Target, a DEAD/DEAH box helicase from Alphaproteobacteria: MPLLVHRRCEEPMFSISNSIAYENLMVQAKTAKTSAIRDVLGPSCWIDVEGRGQEKWCPQEGEMLLGMLRQLRQQGVVPDFYIVTPFVVVQDRIREMLRSSGLLDEWVENPFAWVYERVGTVHTVQGREAEAVFFVLGAPNAEQRGARGWAGGRPNLLNVAVTRAKEAVYIIGNRTLWKSAGVFQSLDKLMP

Starting minibinder: MTLEERAIEKFNEFIKIYKEQGITDKYMLMDKLSKERAKHFTSDERDEVEIIWNELLEEYLKQ

Structure prediction before any mutation:
């Protein structure tokens, strides 16, 4: 494809980061046969969520995440996933939301420990892989362009999150606003 | 003070308190530290502070 050749010529940041993310997404597509999470939620995708919030937290993104997790629990799927976000505020809100919801009760052995092991920024997911990753973007307001630029200027943030997923990645956030932020431009072109 | 200097100073202040209280559980420390971070740093500052505090906590837990 002419577009793929053109993008490979955009060295150095685009080529390296895009290549790793692209290869991981292609491997996930080819090996999709045996994922209970993917059977319930579908293939990897960017789930476009519009909303507004305070301090980079988007309640609508939280509602979408909870809805997807409830579907997994309802189907008896083992919760083998990480929930990753660029921002500590979003991390903290997701942790509180999950703990207060009761969703993890009787689904995981220790809900308190699980939340701190499985929900966080890039540093939280080091050392382990999971069947799926939920990448919750935050920064839902137009005036938060600086925050999106900060995250988009850190290619390792996206690359680490995507490479933790063995079978599926679900991006949750405002696609229109985020697709112009650094490395997320490349993500937008790769994700359906 | 730089943000890094403030972050280190606040971490040491709170970890000393938790040590004196006998709090040794990793997840309890993470929970308490995250609450203090929210009180003492702005939303934008917290993203940088969390990187610093995670490194400091990892080192502390090795002792």
């Amino acid at each position: 494809m002419p577009l793929l050749v053109h993008r490979r010529c955009e060295e150095p940041m685009f080529s390296i980061s895009n290549s790793i993310a692209y290869e991981n997404l292609m491997v996930q597509a080819k090996t999709a046969k045996t994922s209970a999470i993917r059977d319930v939620l579908g293939p990897s995708c960017w789930i476009d969520v519009e909303g507004r919030g305070q301090e980079k937290w988007c309640p609508q993104e939280g509602e979408m995440l909870l809805g997807m997790l409830r579907q997994l629990r309802q189907q008896g799927v083992v919760p083998d996933f990480y929930i990753v976000t660029p921002f500590v505020v979003v991390q903290d809100r997701i942790r509180e939301m999950l703990r207060s919801s009761g969703l993890l009760d009787e689904w995981v052995e220790n809900p308190f420990a699980w939340v701190y092991e499985r929900v966080g920024t890039v540093h939280t997911v080091q050392g382990r892989e999971a069947e799926a990753v939920f990448f919750v973007l935050g920064a839902p307001n137009a005036e938060q362009r600086g925050a999106r630029g900060w995250a988009g200027g850190r290619p390792n943030l996206l690359n680490v999150a995507v490479t933790r997923a063995k079978e599926a990645v679900y991006i949750i956030g405002n696609r229109t606003l985020w697709k112009s932020a650094g490395v997320f431009q490349s993500l937008d072109k790769l994700m359906p | 003070m730089t943000l890094e200097e403030r972050a280190i100073e606040k971490f040491n202040e709170f970890i000393k308190i938790y040590k004196e209280q006998g709090i040794t559980d990793k997840y309890m420390l993470m929970d308490k530290l995250s609450k203090e971070r929210a009180k003492h740093f702005t939303s934008d500052e917290r993203d940088e502070v969390e990187i610093i505090w995670n490194e400091l906590l990892e080192e502390y837990l090795k002792q």

All structures and outcomes here are computational predictions about the binding interface, not measurements.

## Mutant 1

Q: Binder E50, in helix 3, rests against target V88 and hydrogen-bonds to T121. Is E50Q expected to increase affinity?

A: Yes, an increase is expected. Q50 keeps both contacts and adds a hydrogen bond to target Q91, plausibly because an amide can donate as well as accept. Binder D47 loses contact with target F87, and binder R37 nears target R95. This mutant becomes the template for further substitutions.

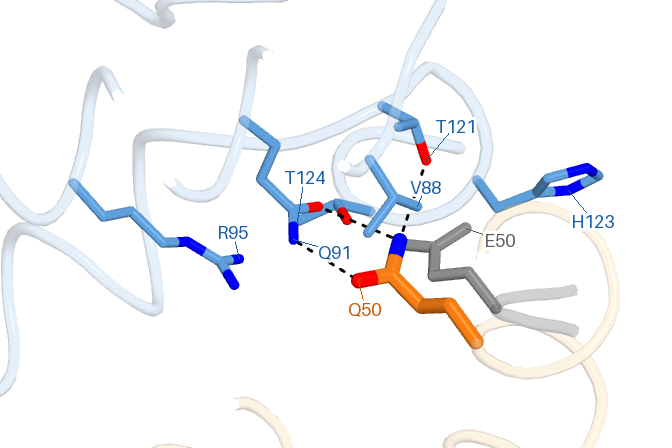
E50Q, with the old side chain gray, the new one orange, and target residues including V88, Q91 and T121 blue. Only one of the repeated predictions is pictured each time, with dashes for its possible hydrogen bonds; a bond that most other predictions lack is treated as absent in the text.

## Mutant 2

Q: In helix 3, binder S43 hydrogen-bonds to target K56, while binder Q50 meets target V88, Q91 and T121. Tighter or looser binding after S43Y and Q50Y?

A: Much looser, by prediction. The binder cannot be placed reliably. The bulky rings may not fit, though neither is tested alone.

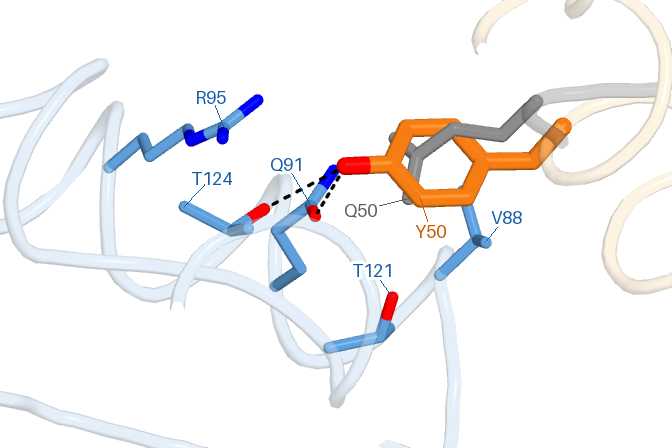
Q50Y beside target V88, Q91 and T121.

## Mutant 3

Q: Binder loop residue D25 grazes target F112. Binder Y27, in helix 2, lies against target F112, A113, Y116 and E117, hydrogen-bonding to the last. Is complex formation favoured or disfavoured by D25S with Y27H?

A: Strongly disfavoured, as modelled. S25 makes no lasting contact, but H27 keeps all of tyrosine's partners, so the contacts do not readily explain so large a loss.

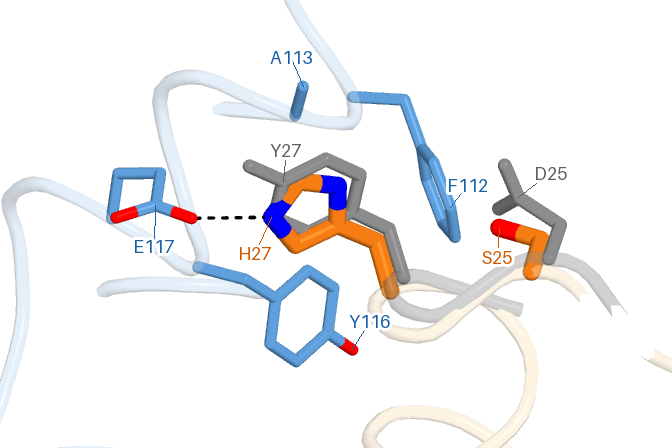
Y27H and D25S with target F112, A113, Y116 and E117.

## Mutant 4

Q: Binder D31, in helix 2, forms a salt bridge with target R99, touches F112 and Y116, and hydrogen-bonds to Y116. Does the D31M mutant bind more tightly than the template?

A: No; predicted binding is far weaker. Methionine still touches both rings but loses the salt bridge and hydrogen bond, suggesting that nonpolar contact alone is insufficient here.

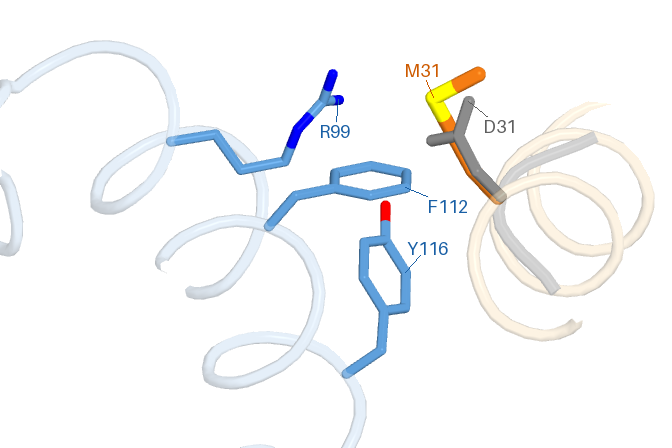
D31M beside target R99, F112 and Y116.

## Mutant 5

Q: Binder Y27 and D31 share target F112 and Y116, and bond to target E117 and R99 respectively. Is Y27R with D31L expected to increase affinity?

A: No; a large decrease is expected. R27 touches only target Y116, and L31 has no stable partner. The binder shifts, bringing its E48 to target W150 and R154 while its M30 and R37 lose their contacts. The original pair probably anchors helix 2.

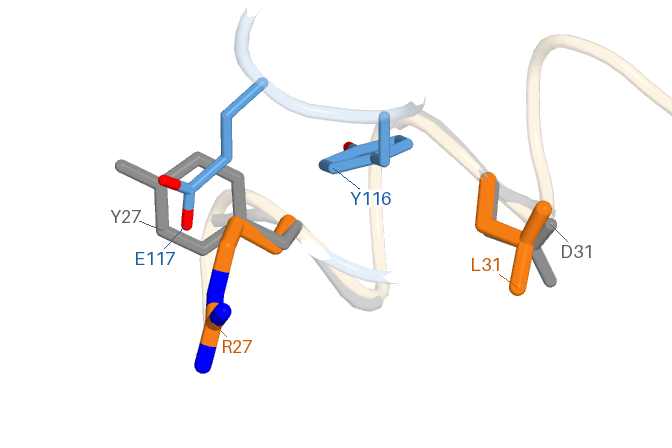
Y27R and D31L with target Y116 and E117, the old binder overlaid on the new pose.

## Mutant 6

Q: Binder S43 hydrogen-bonds to target K56. Tighter or looser binding after S43D?

A: Looser, the prediction says. D43 forms a salt bridge and hydrogen bonds with target K56 and touches V89, but also sits against target E55. Repulsion between the two carboxylates may outweigh the gains.

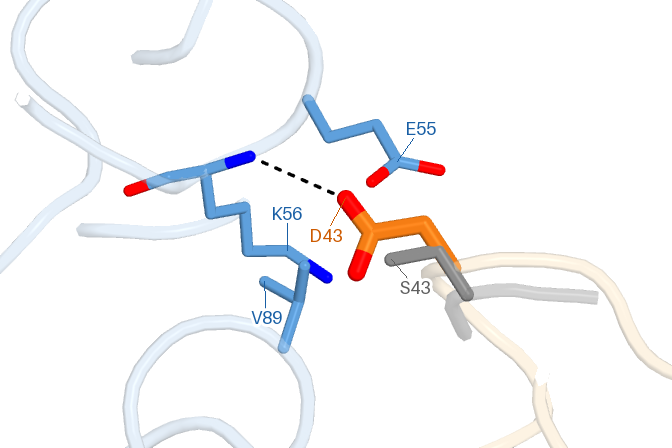
S43D beside target E55, K56 and V89.

## Mutant 7

Q: Binder Q50 touches target V88 and hydrogen-bonds to Q91 and T121. Is complex formation favoured or disfavoured by Q50L?

A: Strongly disfavoured, by prediction, and no dependable binding arrangement emerges. Leucine is similar in size but its side chain cannot hydrogen-bond, which likely matters here.

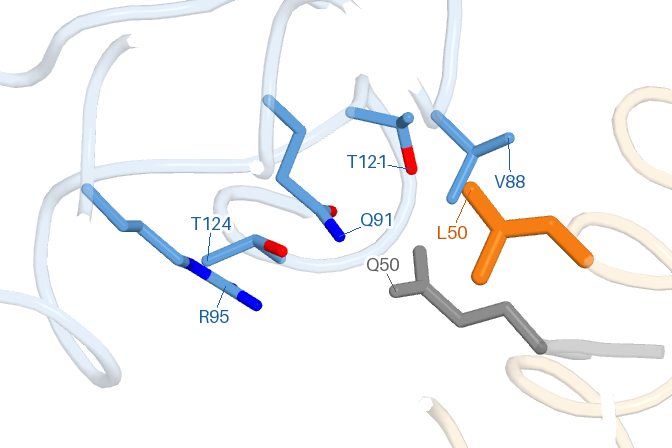
Q50L beside target V88, Q91 and T121.

## Mutant 8

Q: Binder R37, in helix 2, forms a salt bridge with target D92, close to the positive target R95. Does the R37I mutant bind more tightly than the template?

A: No; modelled binding is far weaker, and the binder's placement becomes uncertain. A branched, nonpolar side chain may be a poor match for these charged surroundings.

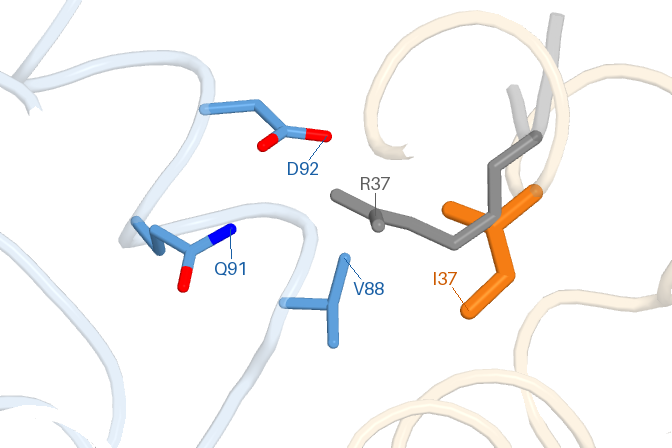
R37I beside target V88, Q91 and D92.

## Mutant 9

Q: In helix 2, binder M30 leans on target Y116, and binder D31 engages target R99, F112 and Y116. Is M30Q with D31K expected to increase affinity?

A: No; a large decrease is expected, with no convincing docked position. Lysine may repel target R99, and glutamine may suit the Y116 ring less well, but their effects cannot be separated.

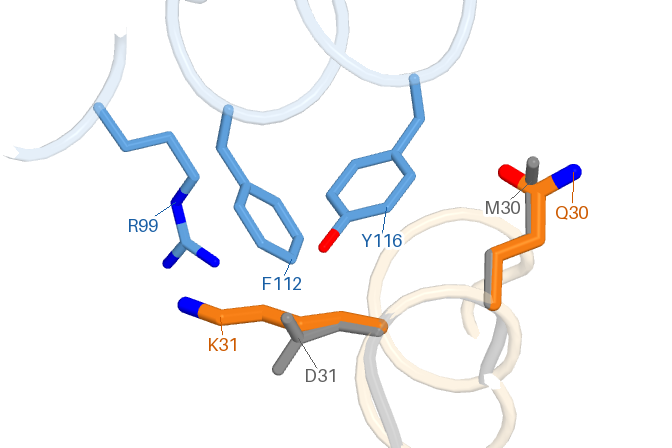
D31K and M30Q with target R99, F112 and Y116, the mutant overlaid on the earlier pose.

## Mutant 10

Q: Binder Y27 spans target F112, A113, Y116 and E117, and binder M30 also meets Y116. Tighter or looser binding after Y27R and M30L?

A: Much looser, as computed. R27 retains only target Y116, which L30 just brushes. The binder shifts, its E48 again reaching target W150 and R154, while its D31 and R37 lose their salt bridges. The resemblance to mutant 5 points to the shared Y27R, without isolating it.

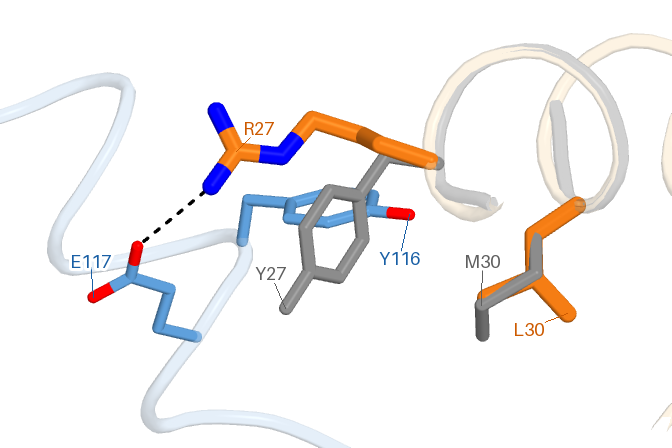
Y27R and M30L with target Y116 and E117, the old binder overlaid on the new pose.

## Mutant 11

Q: Binder K16, in helix 1, has no consistent target contact, while binder D47, in helix 3, hydrogen-bonds to the backbone of target V88. Is complex formation favoured or disfavoured by K16G with D47N?

A: Favoured, by prediction. N47 hydrogen-bonds to the backbones of target P86 and V88 and nestles against V88, while binder S43 gains contact with target V89. G16 remains unengaged. The amide's ability to donate a hydrogen bond is a plausible cause, though the substitutions come together. Both join E50Q in the template.

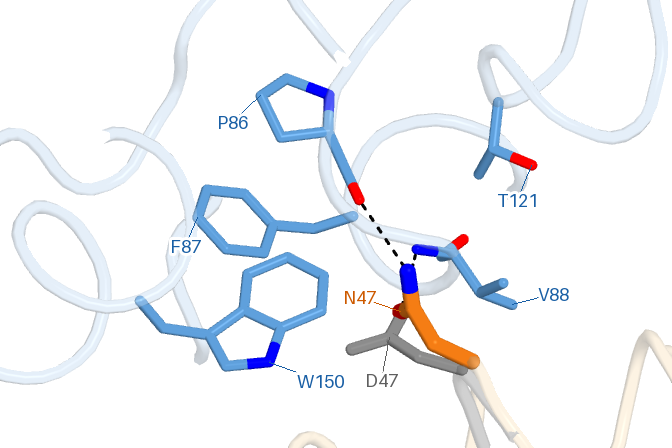
D47N beside target P86, F87 and V88.

## Mutant 12

Q: Binder R37 still pairs with target D92, near R95. Does the R37Q mutant bind more tightly than the template?

A: No, predicted binding is essentially unchanged. Q37 only skims target V88, and binder S43 loses target V89. However, binder S34 hydrogen-bonds to target D92, and binder R46 switches its salt bridge from target E55 to D92. These may compensate, so isoleucine's cost probably reflects more than a missing salt bridge. The template keeps R37.

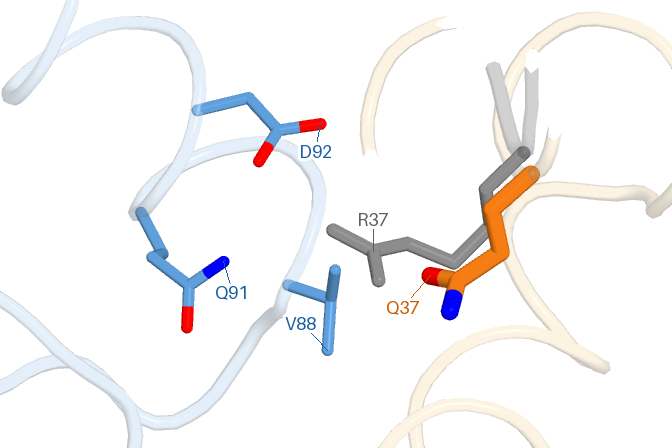
R37Q beside target V88, Q91 and D92.

## Mutant 13

Q: Binder Y27 touches target F112, A113 and Y116 and hydrogen-bonds to E117; binder S34, also in helix 2, lightly contacts target D92 and Y116. Is Y27F with S34P expected to increase affinity?

A: No; a large decrease is expected. F27 keeps only target F112 and A113, P34 grazes target D92, and binder K26 loses its salt bridge to target E117. The missing hydroxyl, proline's tendency to disrupt helices, or both could be responsible.

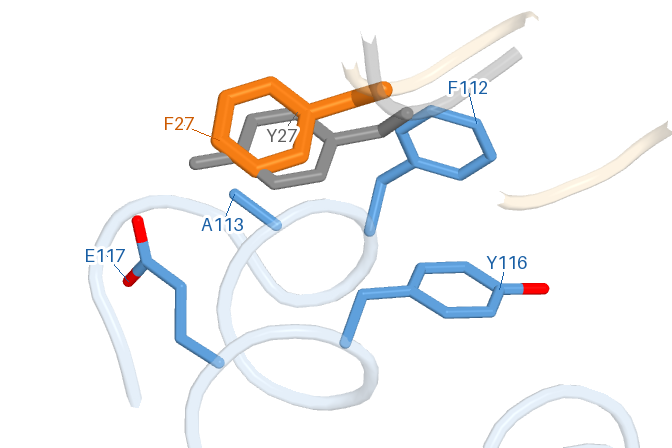
Y27F beside target F112, A113, Y116 and E117.

## Mutant 14

Q: Binder N47 hydrogen-bonds to the target backbone at P86 and V88, and binder Q50 to target Q91 and T121. Tighter or looser binding after N47D and Q50E?

A: Much looser, as modelled. The bonds to target P86 and Q91 disappear, as do the binder's K26 salt bridge and S43 hydrogen bond. D47 gains a salt bridge with target K56 and contacts with F87 and W150, apparently too little in return. This mutant is the starting design plus K16G, suggesting that the amides together account for much of the improvement.

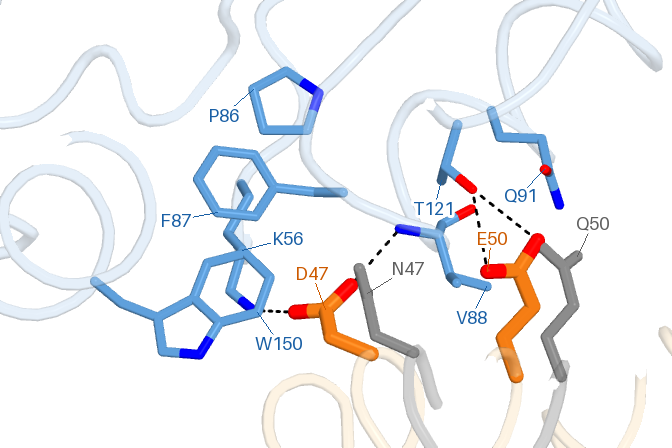
N47D and Q50E with target K56, P86, V88, Q91 and T121.

## Mutant 15

Q: Binder Y27 and D31 both lie against target F112 and Y116, bonding to target E117 and R99 respectively. Is complex formation favoured or disfavoured by Y27W with D31W?

A: Strongly disfavoured, by prediction, with no trustworthy placement of the binder. Two tryptophans may overcrowd this patch, and neither supplies a negative charge for target R99.

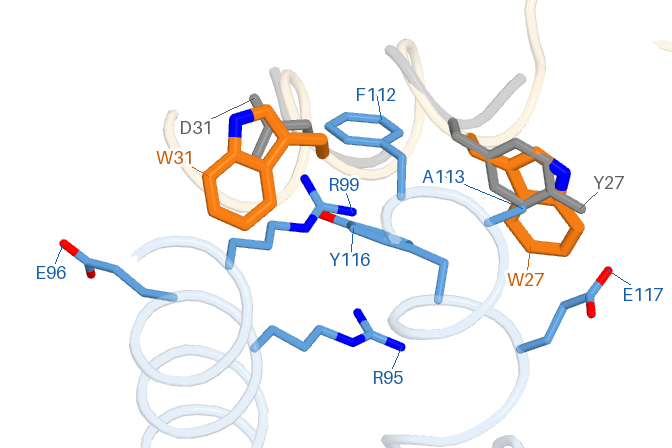
Y27W and D31W with target R99, F112, Y116 and E117.

## The resulting design

The best design is mutant 11, carrying K16G, D47N and E50Q. Its interface is confidently modelled, and it is predicted to bind far better than the start.

Final sequence: MTLEERAIEKFNEFIGIYKEQGITDKYMLMDKLSKERAKHFTSDERNEVQIIWNELLEEYLKQ

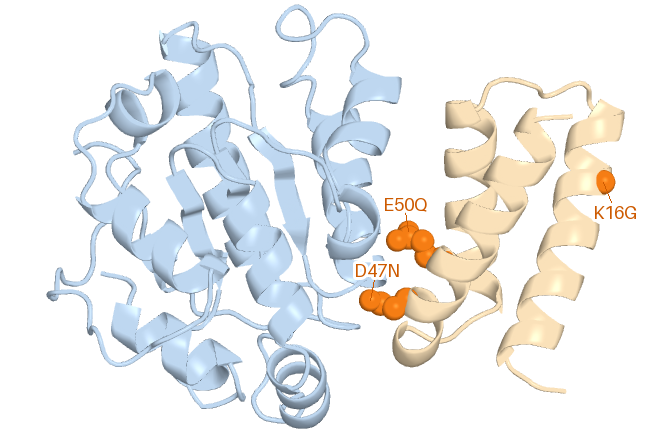
The final complex, with the target pale blue, the binder pale orange, and side chains that differ from the start as orange spheres.

Q: What does this target want from a binder?

A: On binder helix 3, the predictions favour neutral amides: N47 for the target backbone at P86 and V88, and Q50 for target Q91 and T121. At binder position 43, beside target E55, serine is preferred to aspartate.

On binder helix 2, they favour aspartate at 31 for target R99 and Y116. They also support keeping binder Y27 against target F112, A113, Y116 and E117, and binder M30 against Y116, although those two are changed only alongside other substitutions. Binder position 37 accepts polar arginine or glutamine.

The predictions argue against nonpolar replacements at binder positions 31, 37 and 50, and against restoring the acids at 47 and 50. Here, well-placed hydrogen bonds can be worth more than an extra salt bridge.